Designing a minibinder for a ribonuclease P protein component from the PVC group

Target sequence: MSTRLPGAKYRSVFDSGRVLKGRLMSAWVVRKPDAGRQAGVVVSKKSFHDAVDRNRAKRIMREAFRLSVDQVPGDSDWVLVGRSSLRGKKVADVAAELRWMCGRC

Starting binder sequence: QLSKKEVRKVMKAAVAEIEELLENAKKEERAKVAEQFIRPLVEKYASKISASSMRAMAGIFFEASDDEDVQAAILEEFMEQLEASQQ

Co-folded model of the target and the binder:
Amino acid sequence: MSTRLPGAKYRSVFDSGRVLKGRLMSAWVVRKPDAGRQAGVVVSKKSFHDAVDRNRAKRIMREAFRLSVDQVPGDSDWVLVGRSSLRGKKVADVAAELRWMCGRC
Amino acid sequence: QLSKKEVRKVMKAAVAEIEELLENAKKEERAKVAEQFIRPLVEKYASKISASSMRAMAGIFFEASDDEDVQAAILEEFMEQLEASQQ
Repeated sequence: MSTRLPGAKYRSVFDSGRVLKGRLMSAWVVRKPDAGRQAGVVVSKKSFHDAVDRNRAKRIMREAFRLSVDQVPGDSDWVLVGRSSLRGKKVADVAAELRWMCGRC
Repeated sequence: QLSKKEVRKVMKAAVAEIEELLENAKKEERAKVAEQFIRPLVEKYASKISASSMRAMAGIFFEASDDEDVQAAILEEFMEQLEASQQ
């Protein structure tokens, strides 16, 4: 099914989640019985001034999450925030950091 | 220091203020307006409220606008503060 976090579920992640700091992205992650391996992705104009860069960053984060679902805890929901260091990186780089985060959540 | 009730009172006023600022700003400027409003607010309350209250603030402000660029600006400021407070 879809790995995209529905808008209605963002509040739950913020209210109950914890923050993980990575080099390429930061993550809010919540562990709860009704969570479902879903992620929202967020990029700011401050970190990614050009819309092309923002759209690429969002695509890379979404694809990395989709490719990593077998490693994502089944009772977790996420909000991923791209950092400017993500610029120029590949899906595999983000997936590696996401894998690291999954072992810590 | 501040109770959850006191935090809610401060936040209600702050949400009303940012909503007015965003309404008066051009659409392309709204993310910057949000950043400039939120950053000093987060800095002011960083030592006065719990991490739990800070997360609740993030959620409230995130819902204050349906503009993705505004939401991203708001969330980034809260994330930076929450990361800085972790050991």

All structures and changes in binding described here are computed predictions, not measurements.

1. How does G59L alter the way the binder recognises the target? Predicted recognition worsens sharply. Gly59, in the binder's third helix, only grazes the target's Arg11 and Phe14. Leucine presses against Arg11, but the binder's Glu63 stops resting against that arginine and its Leu82 loses the target's Val19. There is probably too little room here for leucine.

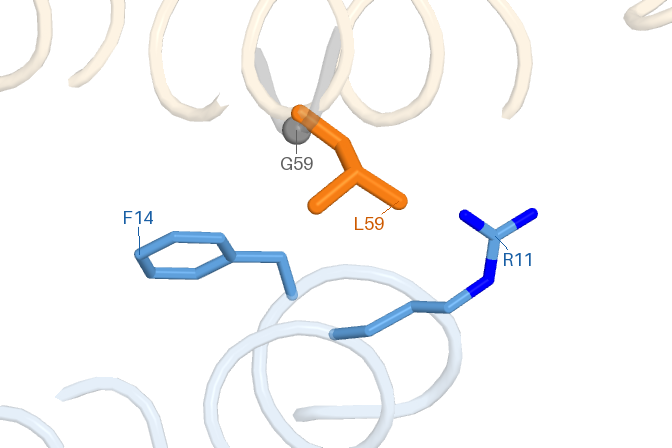
G59L beside the target's Arg11 and Phe14, with the old side chain gray, the new one orange and target residues blue. In every panel, a dashed line is a polar contact in that particular model; some don't hold up in repeat predictions, and the text doesn't count them.

2. If L75F goes into the binder, is the complex more or less stable? Much less stable, by prediction. Leu75, in the fourth helix, sits against the target's hydrophobic Phe14, Trp28, Val42 and Val81. Phenylalanine keeps these and adds Val79, but other contacts rearrange: the binder's Glu68, for example, trades the target's Lys58 for Arg4. The larger ring may push the binder out of its seat.

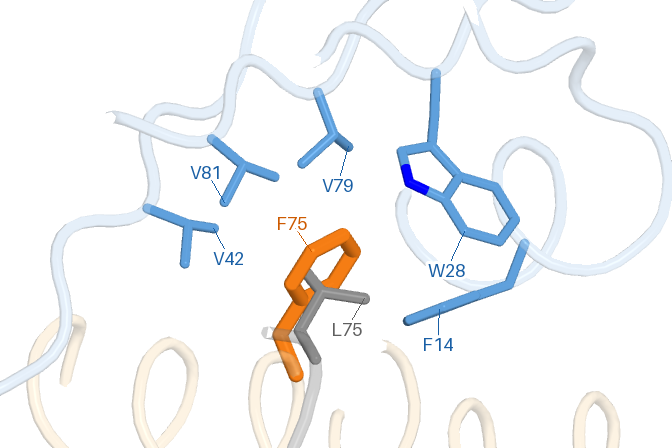
L75F among the target's Phe14, Trp28, Val42, Val79 and Val81.

3. Is the E83Q variant worth synthesizing for tighter binding? No, it is predicted to bind worse. Glutamine keeps the fourth-helix glutamate's contacts with the target's Val19 and Lys21 and its hydrogen bond to Ser26, but not its salt bridge to the target's Arg83. Leaving that arginine without a partner is the likely cost, despite a new bridge from the binder's Glu35 to the target's Lys46.

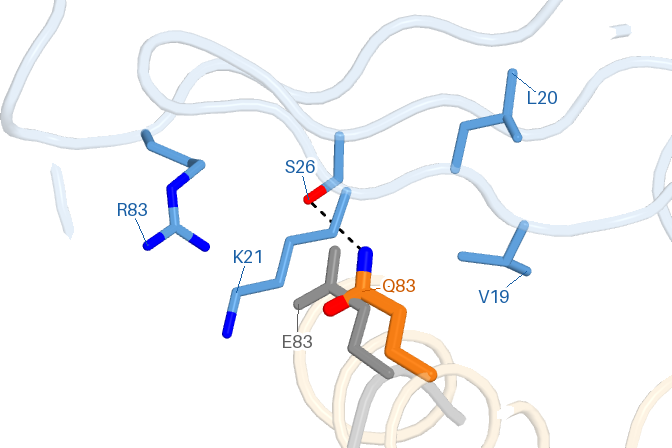
E83Q with the target's Val19, Lys21, Ser26 and Arg83.

4. Is complex formation favoured or disfavoured by A56L? Neither; predicted formation is about the same. Ala56, in the third helix, just brushes the target's Asp15, and leucine only brushes Asp15 and Arg11. The extra bulk seems to find little to grip, and the template stays as it is.

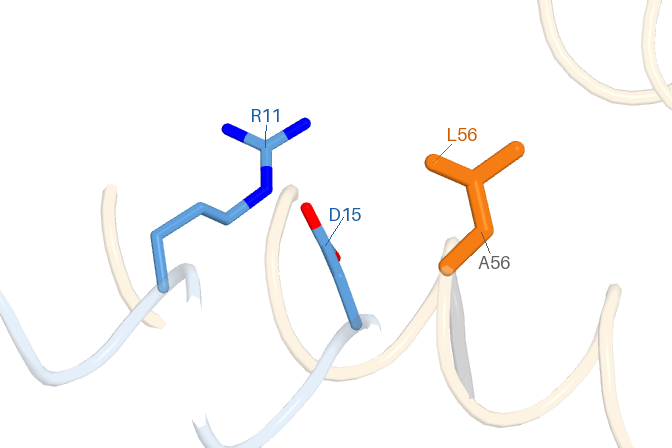
A56L near the target's Arg11 and Asp15.

5. Is R55K a gain or a loss for binding? A gain, as modelled. Both side chains, in the third helix, lie against the target's Trp28 and hydrogen-bond to its Gly17 backbone, so local contacts do not explain the result. Elsewhere, the binder's Lys4 and Arg8 engage the target's Asp15, which may help, although Arg8 also nears the like-charged Arg11. R55K enters the template.

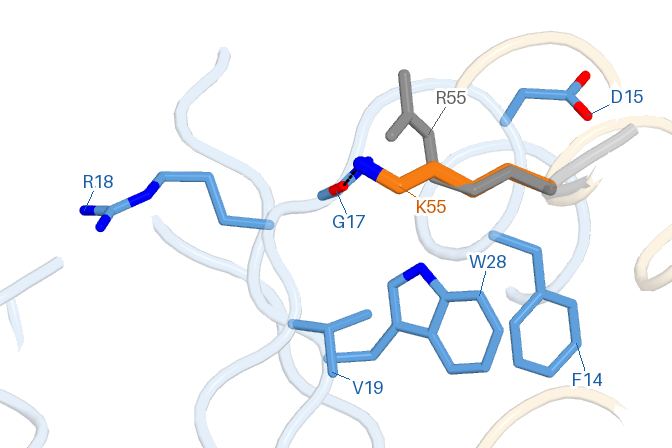
R55K with the target's Phe14, Asp15, Gly17 and Trp28.

6. How does F62W alter recognition of the target? Predicted recognition improves. Phe62, in the third helix, meets the target's aromatic Tyr10 and Phe14. Tryptophan keeps both and also reaches Val42, probably covering more of this hydrophobic surface. F62W is carried forward.

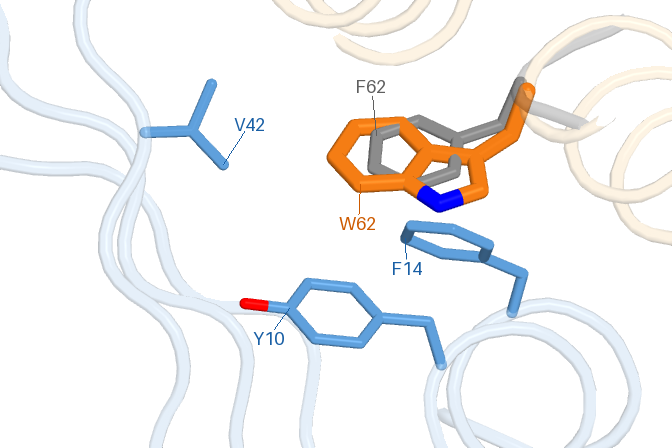
F62W against the target's Tyr10, Phe14 and Val42.

7. With W62K, is the complex more or less stable? It is predicted to be far less stable. Tryptophan covers the target's Tyr10, Phe14 and Val42, whereas the lysine variant cannot be placed reliably, so its contacts are unknown. A flexible, charged side chain is presumably a poor replacement for a broad ring on this patch.

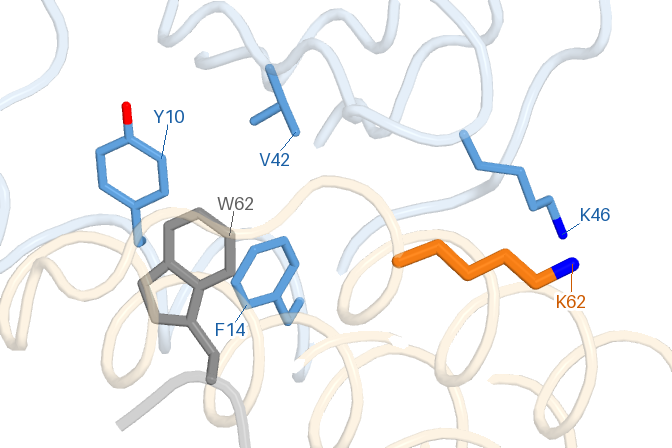
W62K, with the variant laid onto the earlier design's pose, near the target's Tyr10, Phe14, Val42 and Lys46.

8. Is E76F worth making for tighter binding? Probably not; predicted binding is about unchanged. Glu76, in the fourth helix, hydrogen-bonds to Ser44 and Ser47 in a target loop. Phenylalanine instead leans on Ser44 and Lys46, and the binder's Asp69 gains a salt bridge to the target's Arg54. These gains may offset the lost hydrogen bonds.

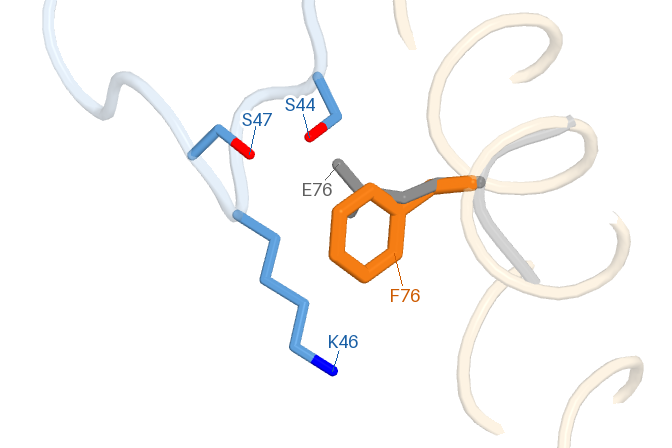
E76F beside the target's Ser44, Lys46 and Ser47.

9. Do A58G and Q87K together favour or disfavour complex formation? They disfavour it in the prediction. Ala58, in the third helix, touches the target's Trp28, and the terminal Gln87 grazes its Lys21. Neither replacement holds a lasting contact. Glycine removes a methyl group and tends to loosen helices, making it a plausible cause, but the two effects are not separated.

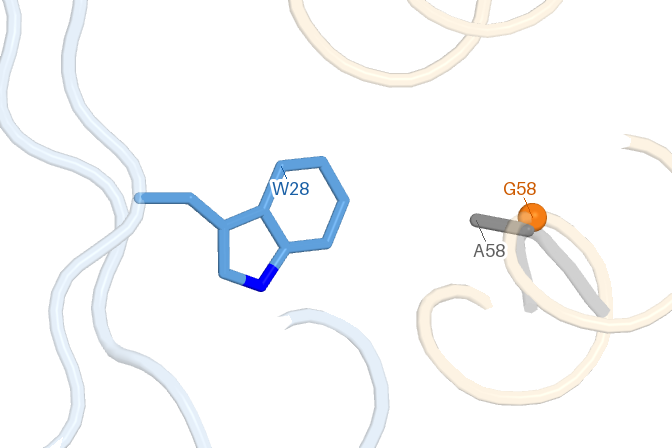
A58G next to the target's Trp28.

10. Is L75F with E83K a gain or a loss? A large predicted loss, with the binder in a different pose. Phe75 gains the target's Tyr10 and Val79 but loses Val81. Lys83 gives up all of the glutamate's contacts, including the bridge to the target's Arg83, which a positive charge should repel. L75F already fares badly alone in trial 2, so the share due to E83K is uncertain.

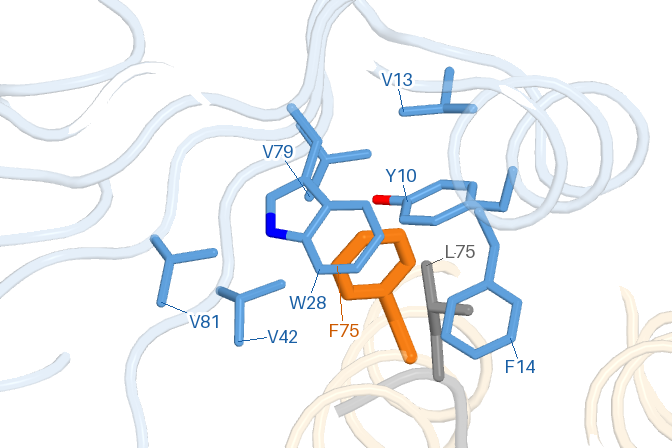
L75F, with the old binder laid onto the new pose, among the target's Tyr10, Phe14, Trp28, Val42, Val79 and Val81.

11. What does E77K do to recognition? Predicted recognition is essentially unchanged. Glu77, in the fourth helix, forms a salt bridge with the target's Lys46, while lysine has no persistent partner. The bridge appears dispensable, perhaps because the binder's Glu80 also pairs with Lys46. The template keeps glutamate.

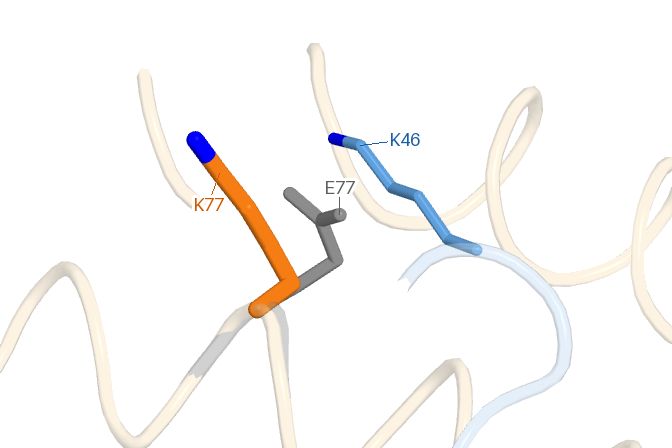
E77K near the target's Lys46.

12. If E63L and L82G both go in, is the complex more or less stable? Much less stable, as computed. In the third helix, Leu63 still touches the target's Arg11 but lacks the glutamate's salt bridge. In the fourth, Leu82 lies against the target's Val19 and Trp28, whereas glycine merely skims Lys21. Either the lost charge pair or the lost hydrophobic contact could be responsible, or both.

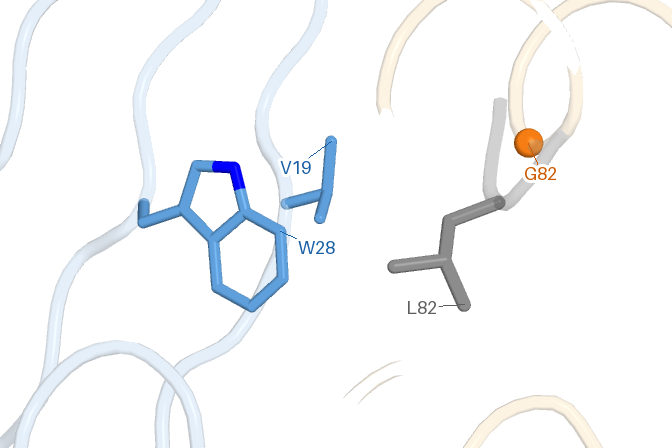
L82G with the target's Val19 and Trp28.

13. Is a variant with I60V and L75I worth synthesizing? Yes, likely so, since predicted binding improves. Position 60, in the third helix, only grazes the target's Arg11 before and after. Ile75 keeps the target's Phe14 and Trp28 but gives up Val42 and Val81. The binder's Lys55 gains contact with the target's Asp15, while its Ala58 loses Trp28. A better overall fit is possible, but the contacts give no clear explanation, and neither substitution can take the credit alone. Both join the template.

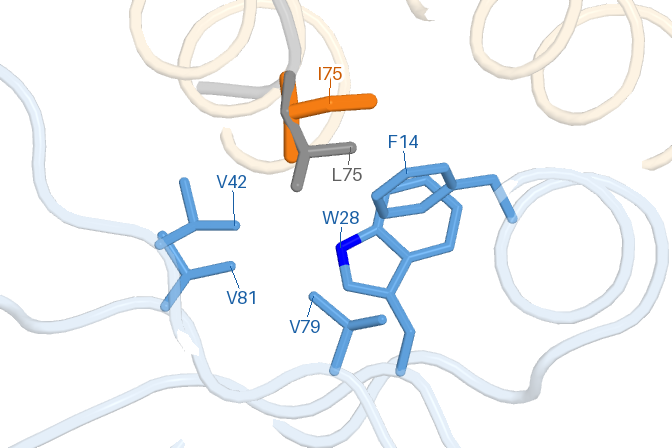
L75I among the target's Phe14, Trp28, Val42, Val79 and Val81.

14. Is complex formation favoured or disfavoured by A31L with E77F? Disfavoured, the prediction says. Ala31, in the second helix, brushes the target's Lys45, and Glu77 pairs with its Lys46; neither replacement stays in touch with the target. The binder's Glu76, which bridges to Lys46 in the current template, loses that bridge too. Since E77K is tolerated, this second loss or A31L may matter more than the charge at 77.

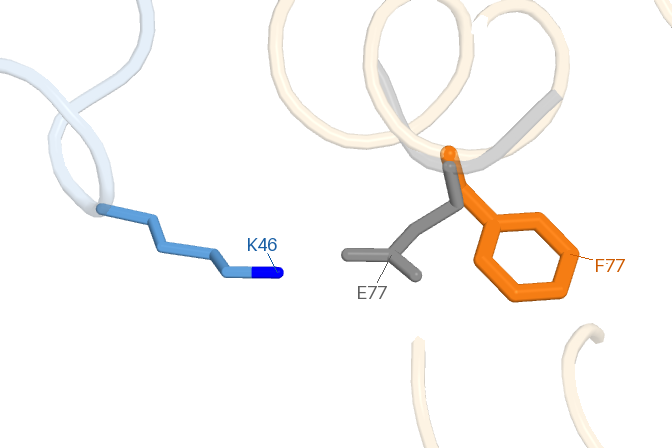
E77F near the target's Lys46.

15. Are E80D and E83Y together a gain or a loss? A loss, as modelled. In the fourth helix, the shorter Asp80 hardly reaches the target's Lys46 and loses the glutamate's salt bridge. Tyr83 lies along the target's Val19 and Lys21 but drops the hydrogen bond to Ser26 and the bridge to Arg83. The added ring apparently cannot repay these combined losses.

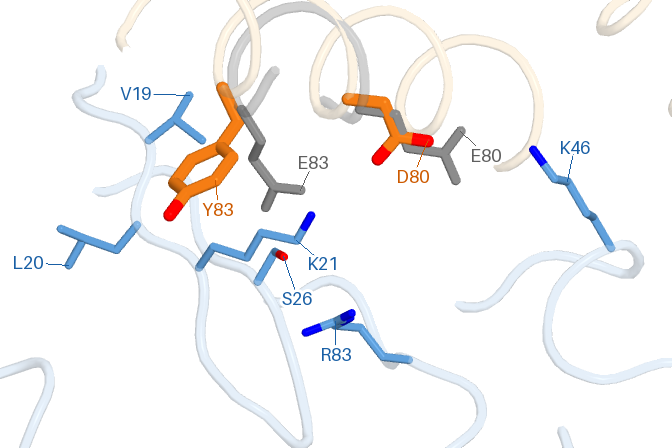
E80D and E83Y with the target's Val19, Lys21, Ser26, Lys46 and Arg83.

16. How does E76R alter recognition? Predicted recognition becomes far worse. Glu76 hydrogen-bonds to the target's Ser44 and Ser47 and pairs with Lys46. Arginine instead meets Tyr10 and Val42, with the binder in another pose. Because uncharged phenylalanine is tolerated here, the likely problem is a positive charge facing a lysine-rich loop.

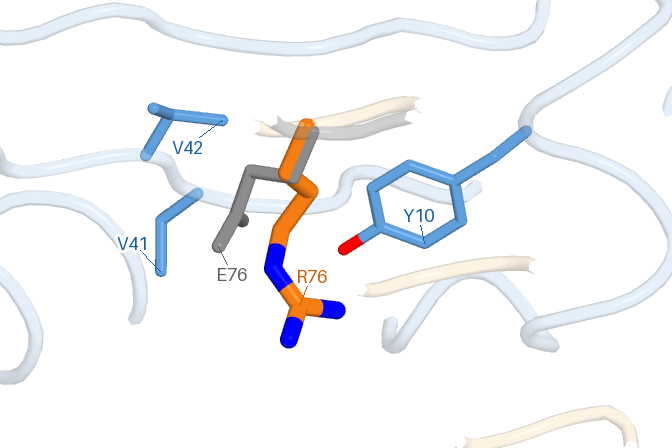
E76R, with the old binder laid onto the new pose, near the target's Tyr10, Val41 and Val42.

17. With Q81A and E83L, is the complex more or less stable? About equally stable, by prediction. The binder's position 81 makes no lasting target contact either way. Leu83 loses the glutamate's links to the target's Ser26 and Arg83 but lies along Val19, Leu20 and Lys21, while the binder's Glu80 switches from Lys46 to Arg83. Hydrophobic contact and a replacement partner for the arginine may compensate. The template is unchanged.

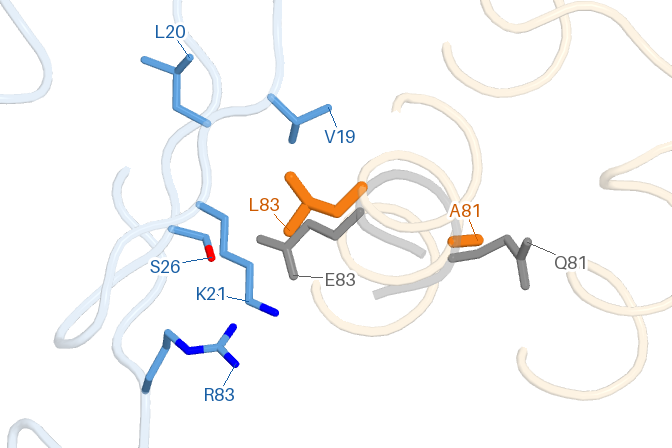
E83L and Q81A, with the target's Val19, Leu20, Lys21, Ser26 and Arg83.

18. Is M79E worth making for tighter binding? No, it is expected to bind worse. Met79, in the fourth helix, nestles against the target's Ser26, Trp28 and Val81. Glutamate keeps these contacts and adds hydrogen bonds to Ser26 and Trp28, but burying a charge on a largely hydrophobic surface probably costs more than they return. The binder's Leu82 also loses the target's Val19, and its Glu35 replaces Glu76 at the target's Lys46.

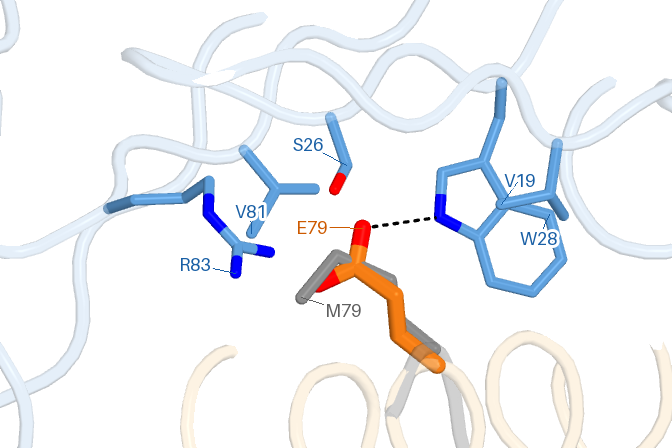
M79E with the target's Val19, Ser26, Trp28, Val81 and Arg83.

19. Does A56S favour or disfavour complex formation? Neither; the predicted outcome is about the same. Serine, like alanine, only skims the target's Asp15. Together with A56L, this suggests a tolerant position at the edge of the interface. The template keeps alanine.

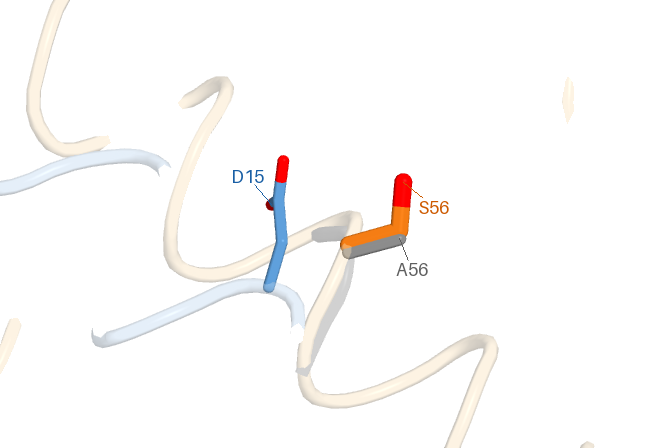
A56S near the target's Asp15.

The best design is the template from trial 13. It carries R55K, I60V, F62W and L75I, and is predicted to bind far better than the starting binder, with a confidently modelled interface.

Final binder sequence: QLSKKEVRKVMKAAVAEIEELLENAKKEERAKVAEQFIRPLVEKYASKISASSMKAMAGVFWEASDDEDVQAAIIEEFMEQLEASQQ

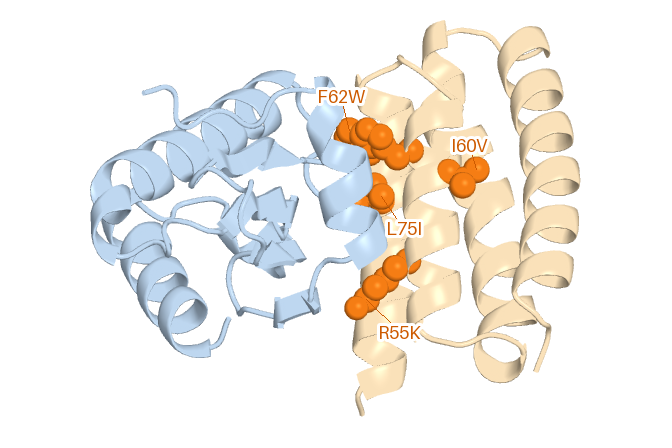
The whole final complex, with the target pale blue, the binder pale orange and the side chains that differ from the start shown as orange spheres.

The predictions favour a binder whose third and fourth helices cover the target's hydrophobic Tyr10, Phe14, Val19, Trp28, Val42 and Val81. On the binder, that means a large aromatic at 62, tryptophan being the best tried, an aliphatic side chain at 75, and methionine rather than glutamate at 79. They also favour lysine over arginine at 55 and keeping glycine at 59. Ala58, Leu82 and the Val60 and Ile75 combination seem worth retaining, though that evidence comes from paired substitutions.

Around this core, the predictions favour acidic partners for the target's basic residues: the binder's Glu63 for Arg11, Glu76 and Glu80 for Lys46, and Glu83 for Arg83. Some can be traded for other contacts, as with phenylalanine at 76 or leucine at 83 alongside Q81A, though without predicted gain. Position 56 is tolerant, and 77 accepts lysine. The substitutions to avoid are those that bring bulk to 59, phenylalanine to 75, lysine to 62, arginine to 76 or a negative charge to 79, and those that leave the target's Arg83 unpaired.